Researcher: Which surface of the bacterial CRISPR-associated endoribonuclease Cas2 does this 76-residue minibinder cover?

Target: MRVLLFFDLPMETPKERYFYNRFRRSLLKEGFIMQQKSVYTKLALNSSSVNLIKSRIKKDLPPNGLVQVLVVTERQFSSVDTFIGEVHYSNLDSTDRLIIL

Starting binder: SKRELRRLIVEGHSLYKQIKKAQKAGDKKKAKRLKKKAKKVLARMRKYNRDPTLSLAMRIALFTVQGELQEVIYGN

Here is the predicted structure of the unmutated complex.
Amino acid sequence: MRVLLFFDLPMETPKERYFYNRFRRSLLKEGFIMQQKSVYTKLALNSSSVNLIKSRIKKDLPPNGLVQVLVVTERQFSSVDTFIGEVHYSNLDSTDRLIIL
Amino acid sequence: SKRELRRLIVEGHSLYKQIKKAQKAGDKKKAKRLKKKAKKVLARMRKYNRDPTLSLAMRIALFTVQGELQEVIYGN
């Protein structure tokens, strides 16, 4: 299983930027990997691990903004096409490389 | 619509690259002008954040480009 975390947090004020960076650092401390900007993932071995991960995220939530958490299978995650830094749309006659970072 | 969102993602990522280039070149006037356009694109993209019909791939792309734009607009 893989835990996916997406966030959209305000950054206009110094206080907002403080909470933005605090949340991002807490994700890294908890073993999340930045796949892309505002997209974080963590491998989970079982449902108990997922529940612990969700509980820890809830404790560190910023005061404002959006945080979305999805739990997916490794098959679902590996089937995702990613176009970061080299934005690309695929045609029926072409193949895009999947980039997982 | 989903067509609009795809257009916004492509435009947003293009703006991110252009702003980074302008900042590297020290062109503060161009960077400021492009940041104004990027804020408008970002605001329109945010309307899709809670759309439950987005595919996983589209959601990853949406939040990736939103994060890129916030970085170059606000200097994260």

Modeller: It covers the target strands carrying Phe6, Asp8, Leu66 and Gln68, the loops around Met11 and Lys37, and a helical patch at Val80. The binder's third helix makes most of the contacts, joined by Arg46 and Asn49 from its second. All the structures, and every gain, loss or tie in binding, are computational estimates rather than measurements.

Researcher: Taking the starting binder as the working design, is the R59N mutant worse at binding?

Modeller: Yes, it's predicted to be worse. The binder's Arg59 lies against target Phe6 and hydrogen-bonds to Gln68. Asparagine only grazes them, probably because it is too short.

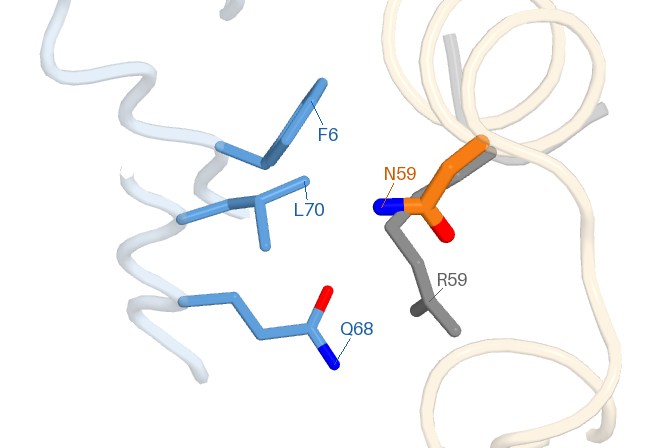
R59N near Phe6, Gln68 and Leu70, with the old side chain gray, the new one orange and target residues blue. Throughout, dashed lines are the polar contacts of just the one model drawn; the text counts only contacts that most of the models share.

Researcher: Is R46L something I'd regret ordering?

Modeller: Probably; predicted binding gets far worse. The binder's Arg46 forms a salt bridge with target Asp8. Leucine has no charge to pair with that carboxylate, which may be why the mutant has no reliable docked structure.

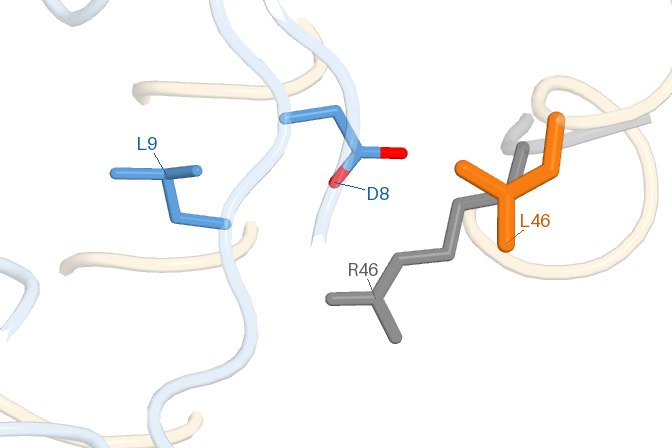
R46L beside target Asp8 and Leu9.

Researcher: What happens to binding if we go with F63V?

Modeller: It's expected to get much weaker. From the third helix, Phe63 rests on target Phe6, Phe7 and Leu66. The mutant can't be placed with confidence, but a small valine would likely leave that hydrophobic patch poorly covered.

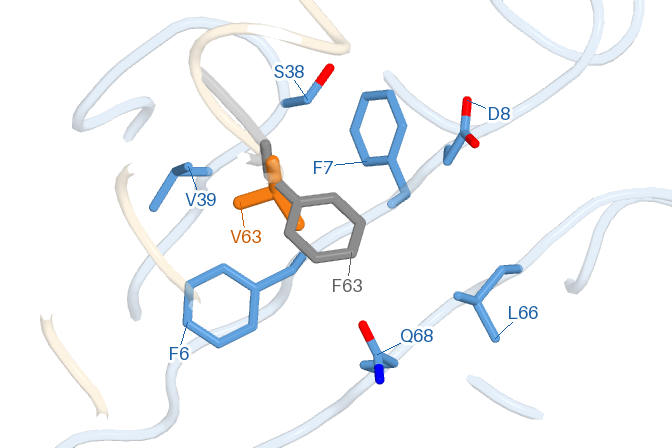
F63V among target residues including Phe6, Phe7 and Leu66.

Researcher: Does A57S bind worse than the working design?

Modeller: No, it's predicted to bind better, so we keep it. Ala57, in the third helix, only brushes target Val80 and Asp81. With serine the binder shifts, Ser57 meets target Phe83, and binder Lys17 reaches target Asp96. The gain may come from that resettling more than from the hydroxyl itself.

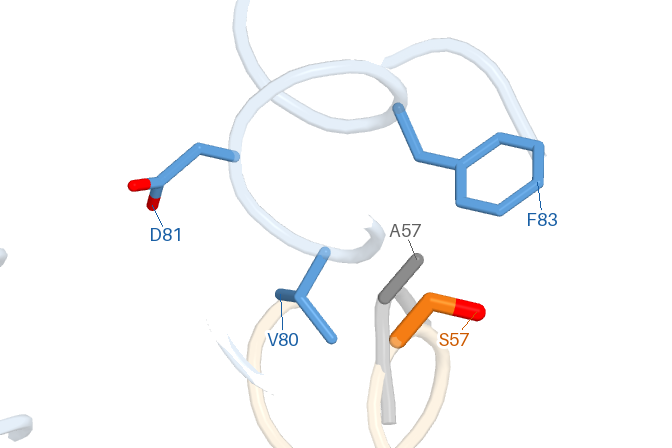
A57S near target Val80, Asp81 and Phe83.

Researcher: Would I regret ordering R46W?

Modeller: Probably; computed binding is far worse. Tryptophan hardly reaches target Asp8, and the salt bridge is gone. Binder Arg50 gains contact with target Leu66, but binder Lys17 and Glu71 lose their packing on Asp96 and Lys37. As with leucine, the missing positive charge is the likely cause.

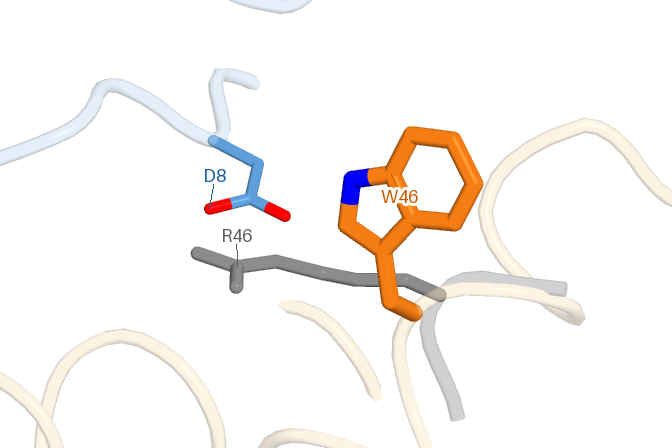
R46W next to target Asp8.

Researcher: What does R50D/L56I do to binding?

Modeller: It weakens in the prediction, so neither mutation stays. In the binder's loop, Asp50 hydrogen-bonds to target Gln68, which arginine only skimmed. In the third helix, Ile56 keeps target Val80 but trades Leu4 for Val72. Binder Ile60 also loses Val80, and Lys17 loses Asp96. Disturbed hydrophobic packing may outweigh the new bond, though the two effects can't be separated.

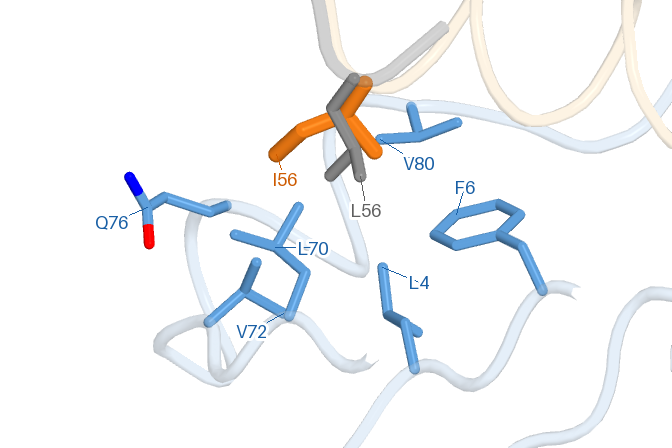
L56I, from the double mutant, near target Leu4, Val72 and Val80.

Researcher: Is R6M/R50H a weaker binder than the working design?

Modeller: Yes, by prediction. The first helix's Arg6 just brushes target Leu101, and methionine finds no lasting partner. His50 sits more closely on target Leu66 than arginine does. The binder shifts, its Glu68 meeting target Lys37 and its Lys17 leaving Asp96. These contacts don't reveal which mutation is responsible.

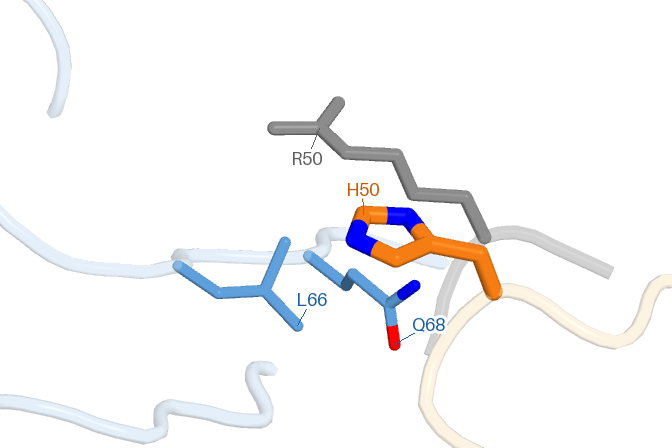
R50H, from the double mutant, beside target Leu66 and Gln68.

Researcher: Is G75M an order I'd regret?

Modeller: Not really; predicted binding is about the same, and the working design stays as it is. At the end of the third helix, methionine lies against target Met11, which glycine hardly reaches. Binder Tyr74 loses its hydrogen bond to target Glu12, however, and the two changes may cancel.

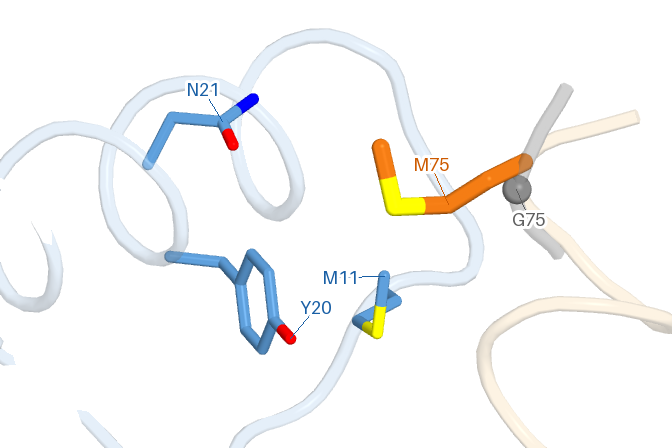
G75M near target Met11, Tyr20 and Asn21.

Researcher: What happens if we go with R59Y?

Modeller: Modelled binding gets much weaker, and no trustworthy pose emerges. A rigid ring probably can't imitate the binder's flexible arginine, which lies along target Phe6 while placing its polar tip at Gln68.

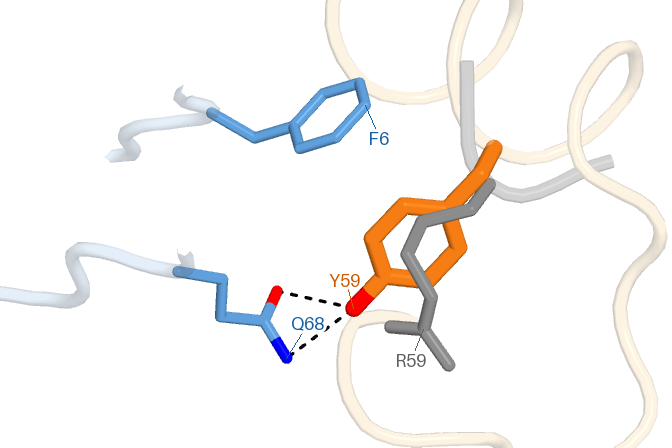
R59Y beside target Phe6 and Gln68.

Researcher: Is M45L/G75M worse than the working design?

Modeller: No, it's predicted to be better, and both mutations carry forward. Met75 again meets target Met11, while position 45, in the second helix, has no stable target contact with either side chain. Binder Glu68 gains packing on target Lys37 as Glu71 loses it, and binder Lys17 leaves Asp96. Since G75M alone is neutral, the gain seems to need Leu45, alone or in combination. It may help the binder's own helices fit together, but the contacts don't show that.

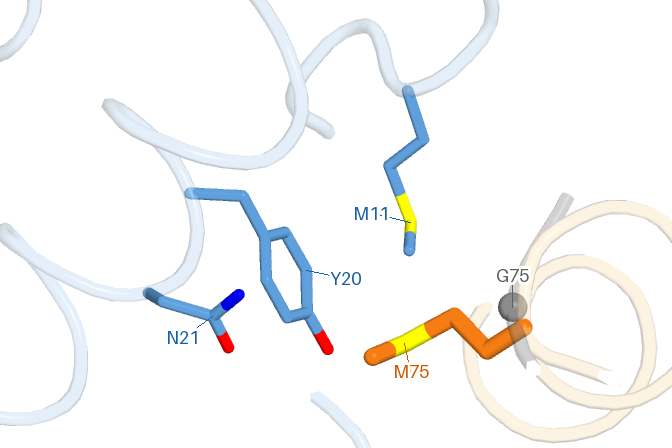
G75M, from the double mutant, near target Met11, Tyr20 and Asn21.

Researcher: Would I be sorry to order K17I/A61I?

Modeller: Probably; expected binding falls sharply. Position 17, in the first helix, has no settled target contact before or after. In the third, Ala61 rests on target Ile84, whereas isoleucine meets Ile99 instead. The larger side chain might crowd this spot, or losing a surface lysine might unsettle the binder.

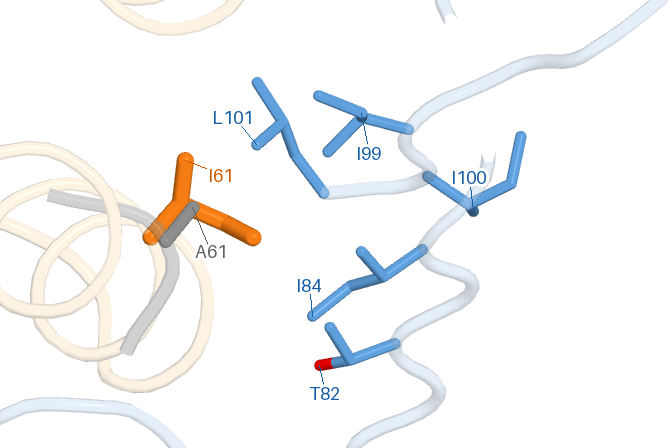
A61I, from the double mutant, near target Ile84, Ile99 and Leu101.

Researcher: Where does L56E/E68W leave binding?

Modeller: Weaker, according to the prediction. Binder position 56 gives up target Leu4 and Val80 for Val72, and position 68 leaves target Lys37 for Leu98. Binder Met58 also loses target Leu101. Putting a charge among hydrophobic residues and removing one beside a lysine could each be costly.

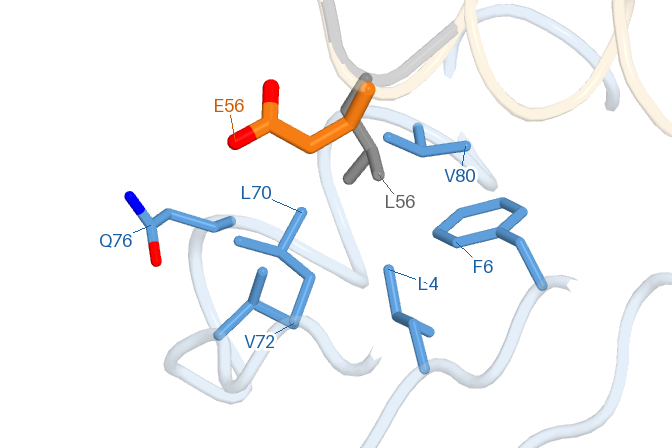
L56E, from the double mutant, near target Leu4, Val72 and Val80.

Researcher: Does R59I fall short of the working design?

Modeller: Yes, its predicted binding is worse. Isoleucine still touches target Phe6 but can't hydrogen-bond to Gln68, and binder Met58 loses Leu101. Together with asparagine and tyrosine, this suggests the position needs both arginine's flexible reach and its polar end.

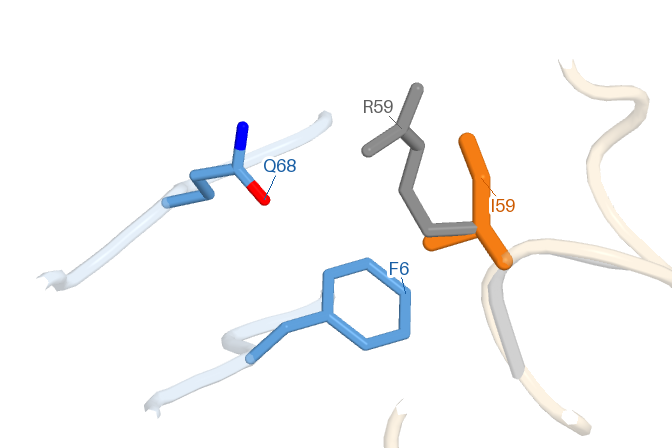
R59I beside target Phe6 and Gln68.

Researcher: Is A31V something I'd regret ordering?

Modeller: Not really; computed binding is essentially unchanged, so we don't adopt it. This second-helix position sits away from the target with either residue. Binder Met58 loses target Leu101 here too, so that contact seems to matter little.

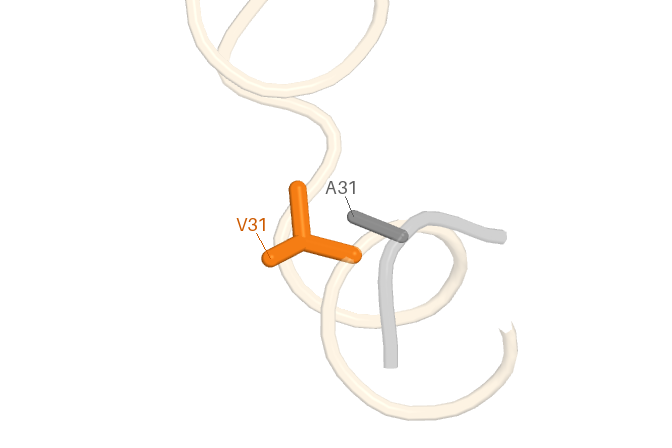
A31V, with no target residue close enough to be drawn.

Researcher: What happens to binding with H13W/Q70Y?

Modeller: It's predicted to get far weaker, with no dependable docked structure. In the working design, the first helix's His13 touches target Ile84, while the third helix's Gln70 hydrogen-bonds to the backbone of target Leu9 and lies against Met11. Either larger ring could disrupt the fit, so neither can be singled out.

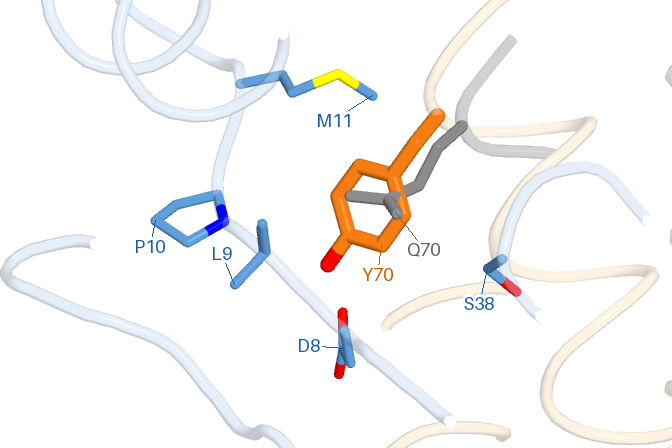
Q70Y, from the double mutant, near target Leu9, Pro10 and Met11.

Researcher: Is the E71K mutant worse at binding than the working design?

Modeller: Yes, it's modelled as worse. Glu71, in the third helix, forms a salt bridge with target Lys37. Lysine still touches that residue, but attraction presumably becomes repulsion. The contact between binder Met58 and target Leu101 also goes.

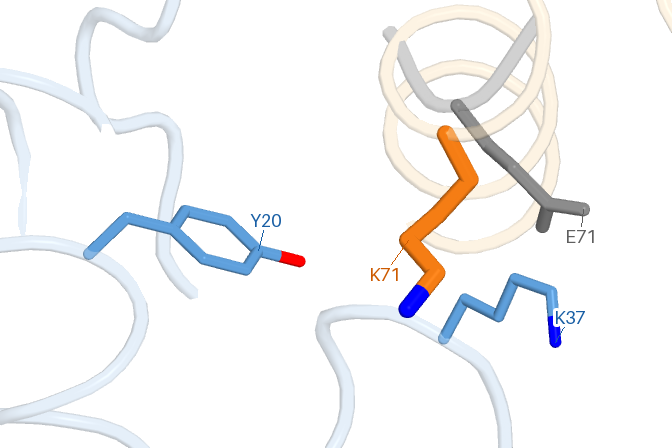
E71K near target Tyr20 and Lys37.

Researcher: Would ordering Q70V be a mistake?

Modeller: Probably; predicted binding is much worse, and the mutant has no convincing pose. Valine's side chain can't make the binder's hydrogen bond to the target Leu9 backbone and has less reach toward Met11. This mutation comes alone, which suggests the glutamine matters in its own right.

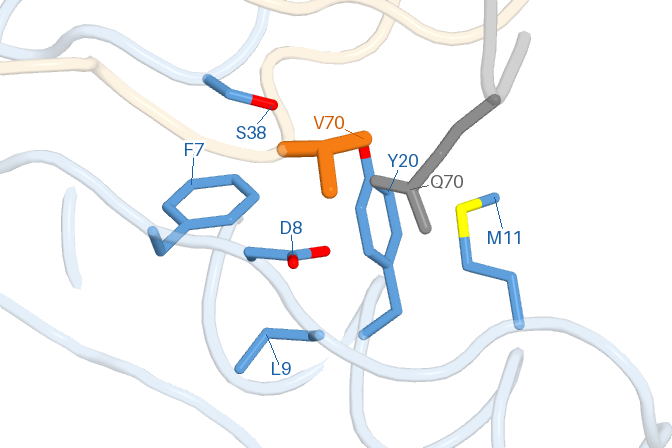
Q70V laid onto the working design's pose, near target Leu9, Met11 and Ser38.

Researcher: And what happens if we go with Q66L?

Modeller: Predicted binding improves, so it joins the working design. The third helix's Gln66 only grazes target Asp8, while leucine packs against it. Binder Arg50 and Glu71 gain packing on target Leu66 and Lys37, although binder Met58 loses Leu101. Leucine beside an acid is surprising, but Asp8 keeps polar partners in binder Arg46 and Asn49, so leucine may simply fill the space beside them.

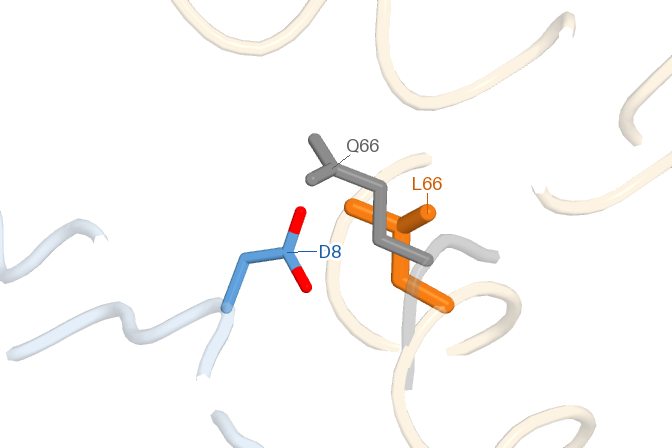
Q66L against target Asp8.

Researcher: Which design comes out best overall?

Modeller: The one carrying M45L/A57S/Q66L/G75M. It's predicted to bind far better than the start, and its interface is modelled with confidence. In this complex, binder Ser57 rests on target Leu101, and binder Met75 reaches target Arg17 as well as Met11.

Final binder: SKRELRRLIVEGHSLYKQIKKAQKAGDKKKAKRLKKKAKKVLARLRKYNRDPTLSLSMRIALFTVLGELQEVIYMN

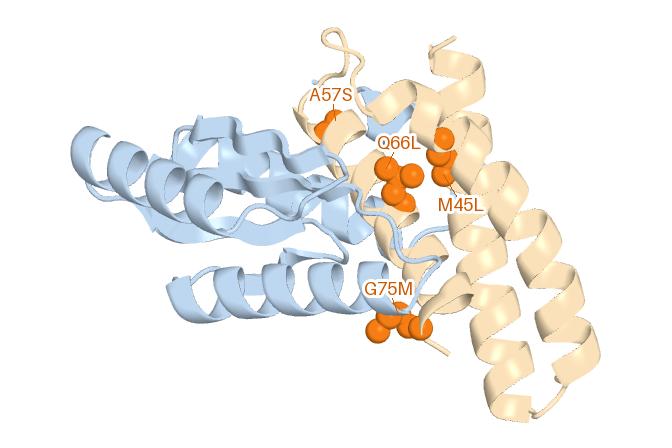
The whole final complex, with the target pale blue, the binder pale orange and side chains that differ from the start as orange spheres.

Researcher: So what does this target want from a binder?

Modeller: The predictions favor a hydrophobic center with well-matched polar partners around it. The center needs a large side chain like Phe63 over target Phe6, Phe7 and Leu66. Binder Leu56 and Ile60 extend that cover to target Leu4 and Val80, though position 56 changes only in double mutants and position 60 is untested.

Around it, they favor binder Arg46 for the charge on target Asp8, Arg59 to span Phe6 and Gln68, Gln70 for the Leu9 backbone, and an acid at 71 facing Lys37. Binder Asn49 and Tyr74 add hydrogen bonds but are also untested. The modelled gains come from modest changes nearby: serine at 57, leucine at 66, and leucine at 45 together with methionine at 75.

They argue against shrinking the binder's Phe63, reversing the charge at 71, or replacing Arg46, Arg59 or Gln70 with side chains that can't keep their polar contacts, even ones offering more hydrophobic surface.